The target was the Co-chaperone DjlA N-terminal domain-containing protein from Myxococcota, possibly a single domain of it: MHEQDKAILQSLVSVAWADGAFEQREREMLEALIESFGASEEDAVEIRTYADKERTLEDIPLTELSADDRRLLIQHAVVLSWVDGVQHEKEIQFLERLREQLNIPEDEAKSLIEVANHRAKNLLKLLEEEAAKE

The starting binder was a nanobody (VHH): QVQLQESGGGLVQAGGSLRLSCAASGRIDGGYVMGWFRQAPGTEREFVAAIEVAFGIAYYADSVKGRFTISIDKAKNTVYLQMNSLKPEDTAVYYCAALKLEGGKFKNRYWGQGTQVTVSS

The site was mostly helical. In the starting model, the binder's CDR2 lay against target L72, Q75, H76, V79 and R119, while CDR2, CDR3 and framework side chains shared a hydrophobic strip formed by target L123, L124, L126 and L127. Other framework residues reached target E28, A32, E35 and S36. Residues are numbered sequentially along each chain, not by an antibody scheme. Every structure and binding outcome described here was predicted by computation, and none was measured. Each design carried substitutions in the binder and was compared with the parent, the best design up to that point.

The first design combined E52F in CDR2 with K105G in CDR3. E52 had formed a salt bridge with target R119 and rested against L123, whereas K105 only grazed target L126. The pair was expected to lower affinity, and the parent was kept. No reliable pose emerged. Losing the charge partner of R119 was a plausible cause, although glycine may also have loosened CDR3.

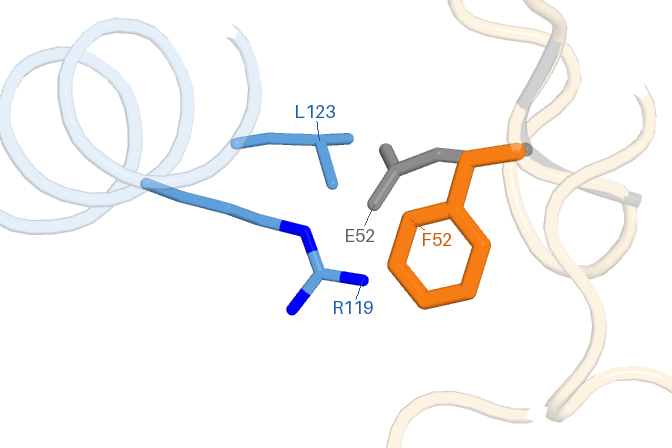
E52F near target R119 and L123, with the variant laid onto the parent's pose, the old side chain in gray, the new one in orange and target residues in blue. These views use one predicted model apiece and draw its polar contacts as dashes; the text follows the consensus of the predictions, so the two can differ.

V33W and A58W came next. V33, in CDR1, had contacted target L123, and A58, in CDR2, had brushed target V79. The predicted change in binding was a decrease, so neither was retained. The complex could not be modelled with confidence. Tryptophan is far larger than either original residue, and one or both positions probably lacked room for it.

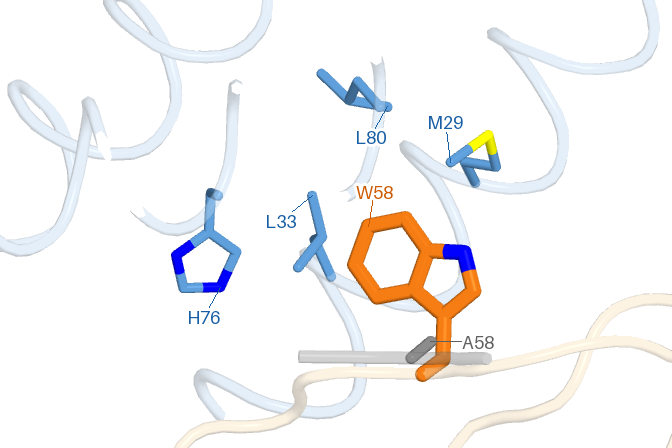
A58W with target M29, L33, H76 and L80.

Y59F in CDR2 was paired with G104E in CDR3. Y59 had sat against target V79, A120, L123 and L124, while G104 had only skimmed target L126. With both introduced, predicted affinity held about steady, and the parent stood. F59 exchanged V79 for L127, and E104 lay loosely by target H118, N122 and L126. Framework contacts with target A32 and S36 were lost. The tyrosine hydroxyl appeared dispensable, presumably because the ring still covered the hydrophobic strip.

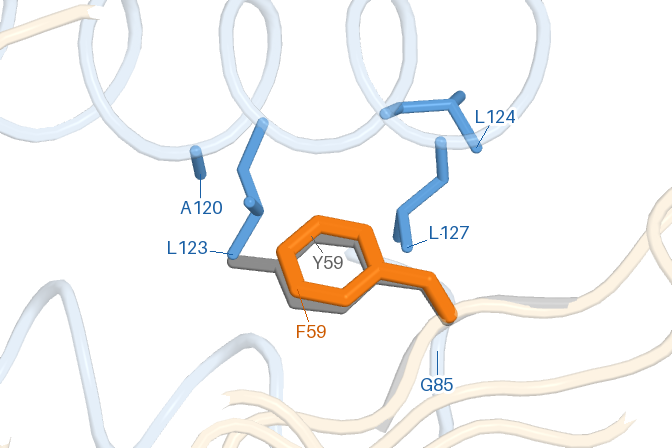
Y59F with target G85, A120, L123, L124 and L127, the old binder laid onto the new pose.

The next design carried F55Y and G104D. F55, in CDR2, had leaned on target L72 and made a backbone hydrogen bond to H76, and G104 had been at the margin near target L126. These substitutions were expected to raise affinity greatly, and the design became the parent. Y55 kept the L72 contact but not the hydrogen bond, D104 lightly touched target N122 and L126, and binder S71 gained a hydrogen bond to target E35. These modest differences did not explain so large a gain.

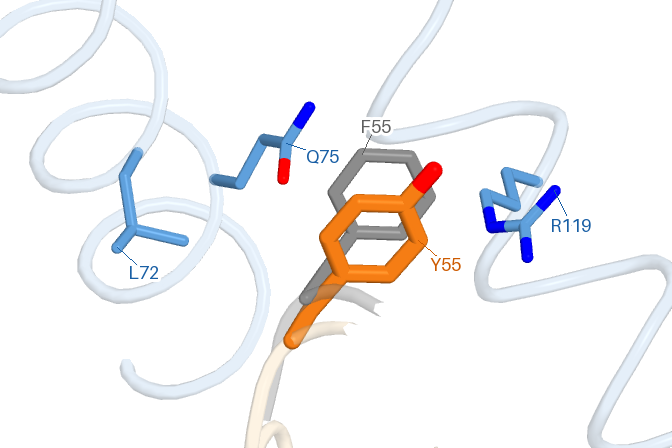
F55Y with target L72, Q75 and R119.

I57H was tested with L101Q. I57, in CDR2, had nestled against target Q75, H76 and V79, and L101, in CDR3, had made glancing contact with target R119, L123 and L126. The computed effect on binding was a large decrease, and both were discarded. H57 retained only V79, and Q101 remained peripheral. The pose shifted, bringing binder K65 to target D84 and breaking the salt bridge between binder R19 and target E35. A flat, polar imidazole probably fitted less well than branched isoleucine, though L101Q may have contributed.

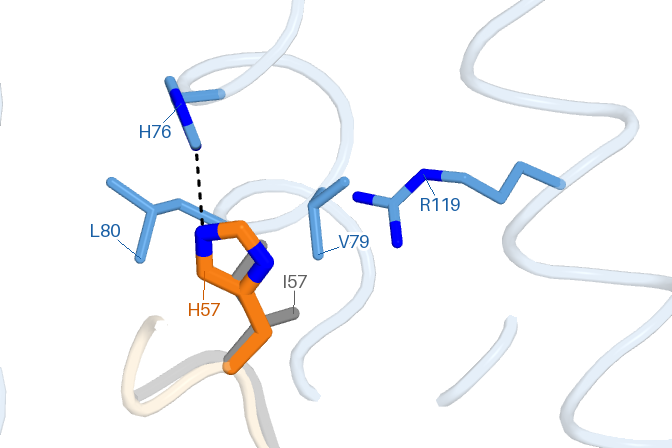
I57H with target H76, V79, L80 and R119, the old binder laid onto the new pose.

Y55R and Y59Q replaced the CDR2 tyrosines that contacted, respectively, target L72 and the surface from V79 to L124. With these in place, modelled affinity stayed about level, and the parent was unchanged. R55 lay along target L72 and R119 and hydrogen-bonded to Q75 and, through backbone, to H76. Q59 gave up the ring's packing for a hydrogen bond to the backbone of target A120. The new polar bonds may have offset both the lost packing and the repulsion between R55 and R119.

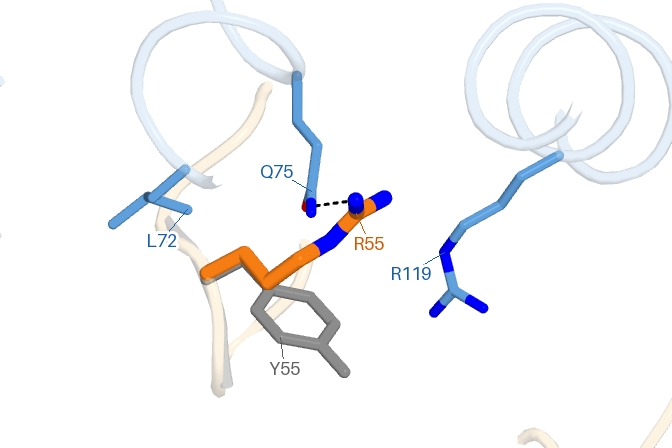
Y55R with target L72, Q75 and R119.

D104G and N108K both lay in CDR3, where D104 had grazed target N122 and L126 and N108 had no consistent partner. They were expected to leave affinity essentially intact and were not carried forward. G104 still skimmed L126, and K108 made no lasting contact. Restoring the glycine at no evident cost suggested that D104 was not essential to the earlier gain.

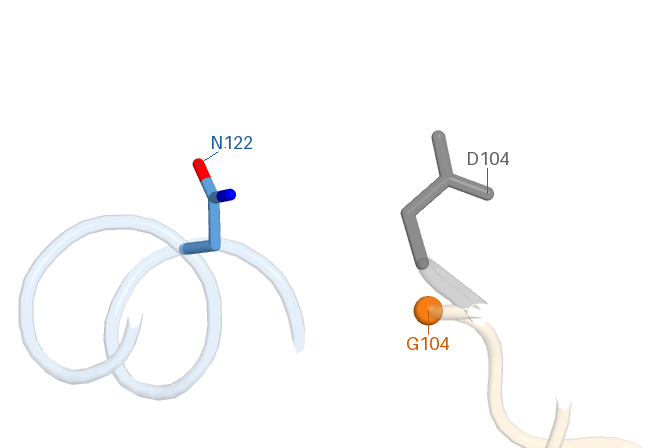
D104G beside target N122.

G56D in CDR2 was combined with R109S in CDR3. G56 had only brushed target L33 and H76. R109 had formed a salt bridge with target E130 but also lay near the like-charged K133. The predicted change in binding was an increase, and this design became the parent. D56 reached target S36 and F37, and S109 hydrogen-bonded to E130, while binder V33 lost contact with target L123. Filling the space beside F37 and relieving repulsion from K133 were both plausible reasons, and they could not be separated.

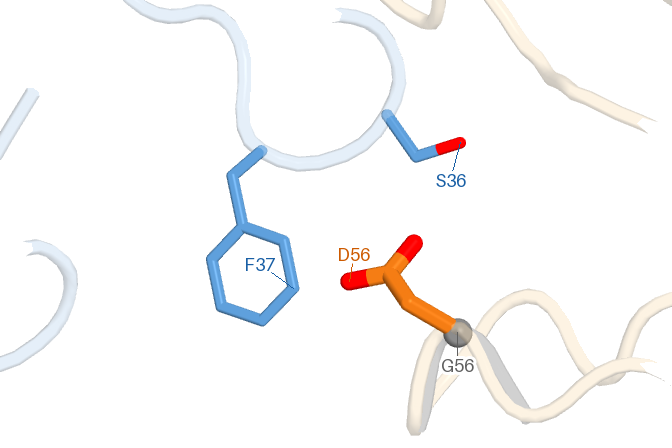
G56D with target S36 and F37.

Y59P and F106D followed. Y59 had covered target V79, A120, L123 and L124, and F106, in CDR3, had covered target L123, L126, L127 and E130. With both introduced, predicted affinity fell sharply, and the parent was retained. The binder no longer had a dependable pose. Both rings had been removed from the hydrophobic strip, which probably accounted for the loss. Proline could also have distorted the CDR2 strand, and aspartate would have placed a negative charge near E130.

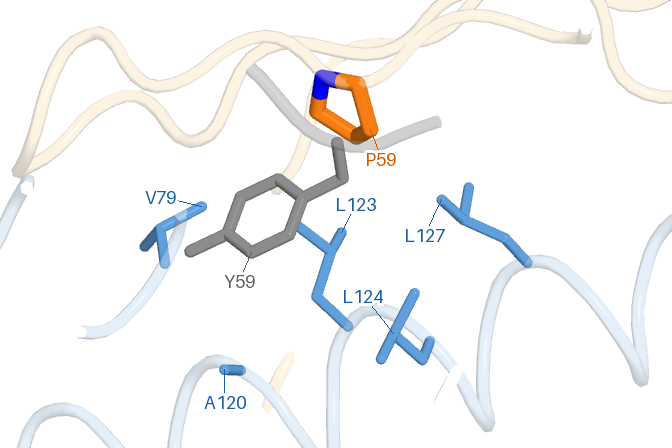
Y59P with target V79, A120, L123, L124 and L127.

The next design carried D56L and N108D. D56 had rested against target S36 and F37, and N108 had no stable target contact. The pair was expected to raise affinity, and the design became the parent. L56 met the same residues, while D108 stayed clear of the target. Binder T69 and S71 gained packing against target A32 and E35, respectively, and an unfavorable approach of binder D73 to E35 disappeared. Leucine likely suited the aromatic F37 better than a carboxylate did, although an indirect effect of N108D remained possible.

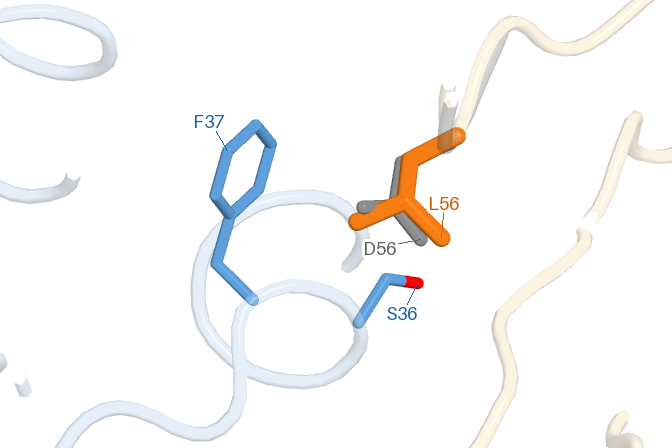
D56L with target S36 and F37.

Y59W and L101W enlarged two residues facing target L123, the first closely seated between target V79 and L124 and the second making only light contact. The modelled effect on binding was a large decrease, and both were dropped. W101 settled against target R119, L123 and L126, but W59 lost L124. Binder Y55, I72 and Y80 also lost packing against target L72, S36 and E35, respectively. The added bulk may have pushed the binder away from its other contacts.

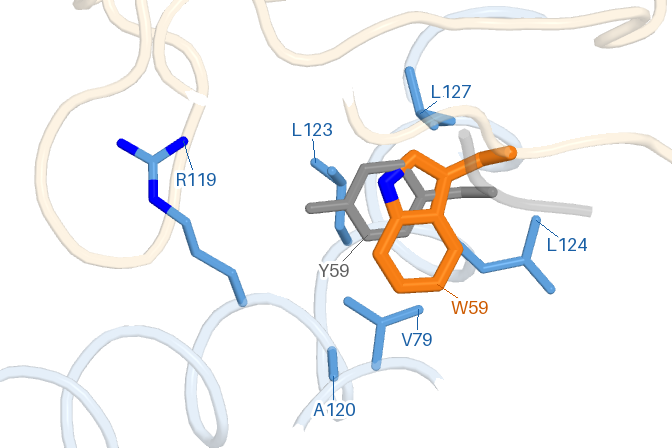
Y59W with target V79, R119, A120, L123, L124 and L127.

G31S altered a CDR1 residue with no persistent target contact, and K105E reversed a charge that just reached target L126. With these introduced, computed affinity held about steady, and the parent stood. S31 found no partner, and E105 was as marginal as the lysine. Both positions seemed too peripheral for these changes to matter.

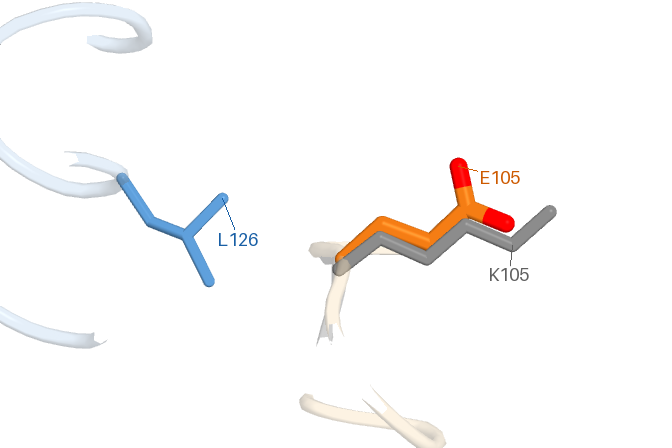
K105E beside target L126.

Y55F was paired with D104N. Y55 in this parent contacted target L72 and made the backbone hydrogen bond to H76, while D104 grazed target N122 and L126. The substitutions were expected to leave affinity largely intact and were not adopted. F55 and N104 reproduced those contacts. Neither the hydroxyl nor the negative charge appeared necessary in this background, leaving the earlier gain from F55Y and G104D unexplained.

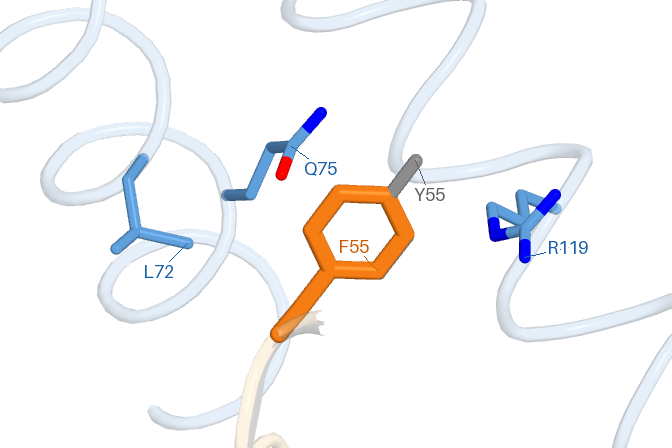
Y55F with target L72, Q75 and R119.

I57Y and Y59L were made together in CDR2. I57 had contacted target Q75, H76 and V79, and Y59 had spanned target V79, A120, L123 and L124. The predicted change in binding was a large decrease, so the parent was kept. Y57 lost Q75, L59 retained only L123, and binder E52 no longer packed against L123. Leucine probably neither covered this surface as a phenyl ring did nor offered glutamine's hydrogen bond, though I57Y may have shared the blame.

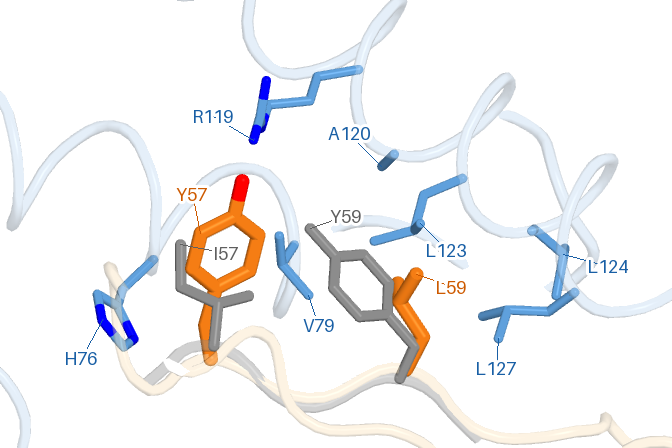
Y59L and I57Y with target H76, V79, R119, A120, L123, L124 and L127.

I57Y was then combined with Y55H, changing the residue against target Q75, H76 and V79 and the one against target L72 and H76. With both introduced, modelled affinity fell, and neither was kept. H55 preserved the contacts of Y55, while Y57 added L72 and a hydrogen bond to Q75. The contacts did not explain the decline. Every design replacing I57 had fared worse, which pointed to a preference for its compact aliphatic shape, although it was never changed alone.

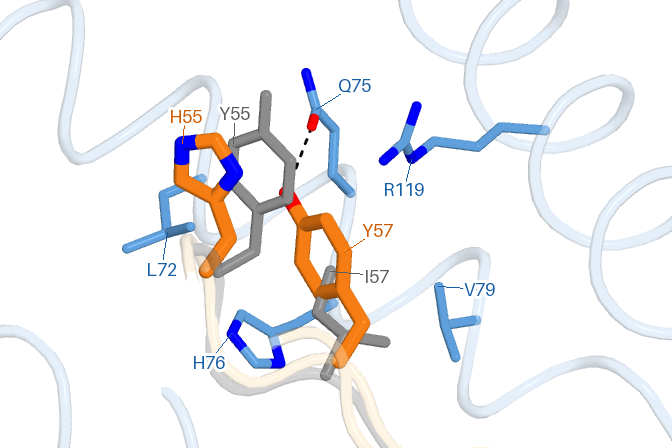
I57Y and Y55H with target L72, Q75, H76, V79 and R119.

Y55W and L101E replaced the tyrosine against target L72 and the leucine loosely facing target R119, L123 and L126. They were expected to leave affinity about the same, and the parent remained. W55 kept the backbone hydrogen bond to target H76 but lost L72, and E101 formed a salt bridge with R119. The gain and the loss may have cancelled, or both may have been minor.

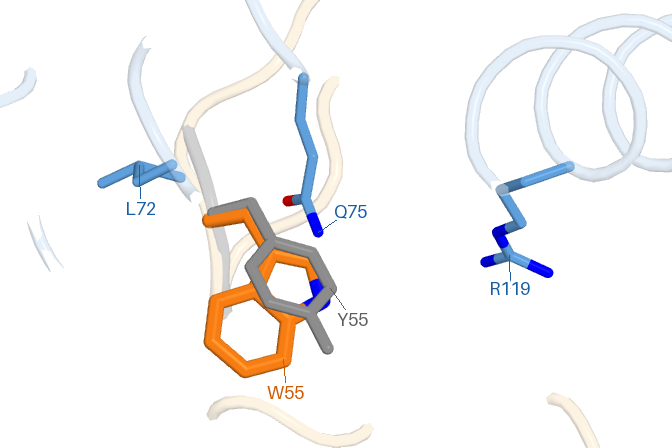
Y55W with target L72, Q75 and R119.

L101Y and D104Y placed tyrosines in CDR3, where L101 had skimmed target R119, L123 and L126 and D104 had skimmed target N122 and L126. The predicted change in binding was negligible, and the parent was retained. Y101 lay firmly against R119, L123 and L126, Y104 met target H118 and N122, and both hydrogen-bonded to N122, Y104 through backbone. Extra contact at this rim may only have repaid the cost of ordering the loop and shedding water.

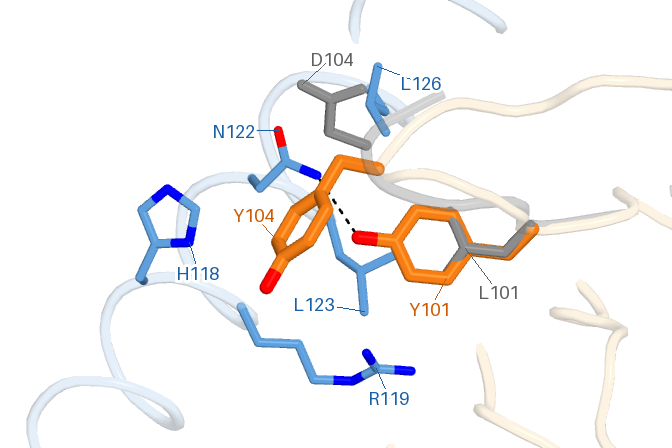
L101Y and D104Y with target H118, R119, N122, L123 and L126.

The best design overall carried F55Y, G56L, G104D, N108D and R109S. Its interface was modelled with confidence, and it was predicted to bind far better than the starting nanobody: QVQLQESGGGLVQAGGSLRLSCAASGRIDGGYVMGWFRQAPGTEREFVAAIEVAYLIAYYADSVKGRFTISIDKAKNTVYLQMNSLKPEDTAVYYCAALKLEGDKFKDSYWGQGTQVTVSS

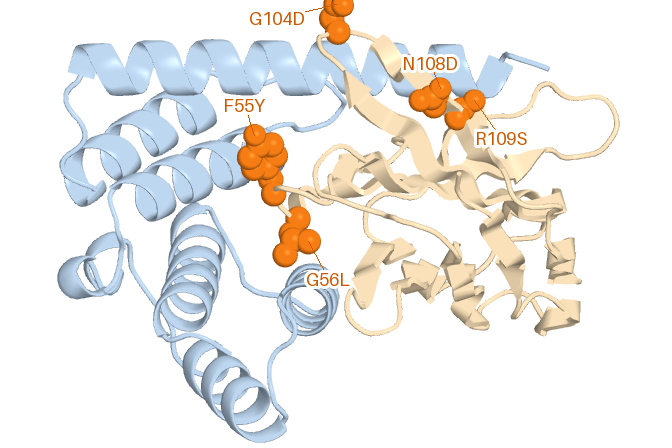
The final complex, with the target in pale blue, the binder in pale orange and side chains that differ from the start as orange spheres.

The predictions favored a binder that covered the target's L123 to L127 strip with hydrophobic side chains, here F37, F47, Y59 and F106. Binder position 59 suited tyrosine or phenylalanine, and glutamine was tolerated alongside Y55R. Elsewhere the favored residues were isoleucine at 57 against target Q75, H76 and V79, leucine at 56 against target S36 and F37, glutamate at 52 opposite target R119, and a small polar residue at 109 beside target E130 and K133. Framework contacts with target E28, A32, E35 and S36, including the salt bridge from binder R19, completed the interface but were not tested directly. Binder positions 55, 101, 104, 105 and 108 accepted varied side chains, and extra contacts at 55, 101 and 104 brought no clear predicted benefit.

The models argued against tryptophan at binder positions 33, 58 and 59, proline or leucine at 59, histidine or tyrosine at 57, aspartate at 106, and loss of the charge at 52. Because substitutions were always made in pairs, these preferences remained inferences for any single position.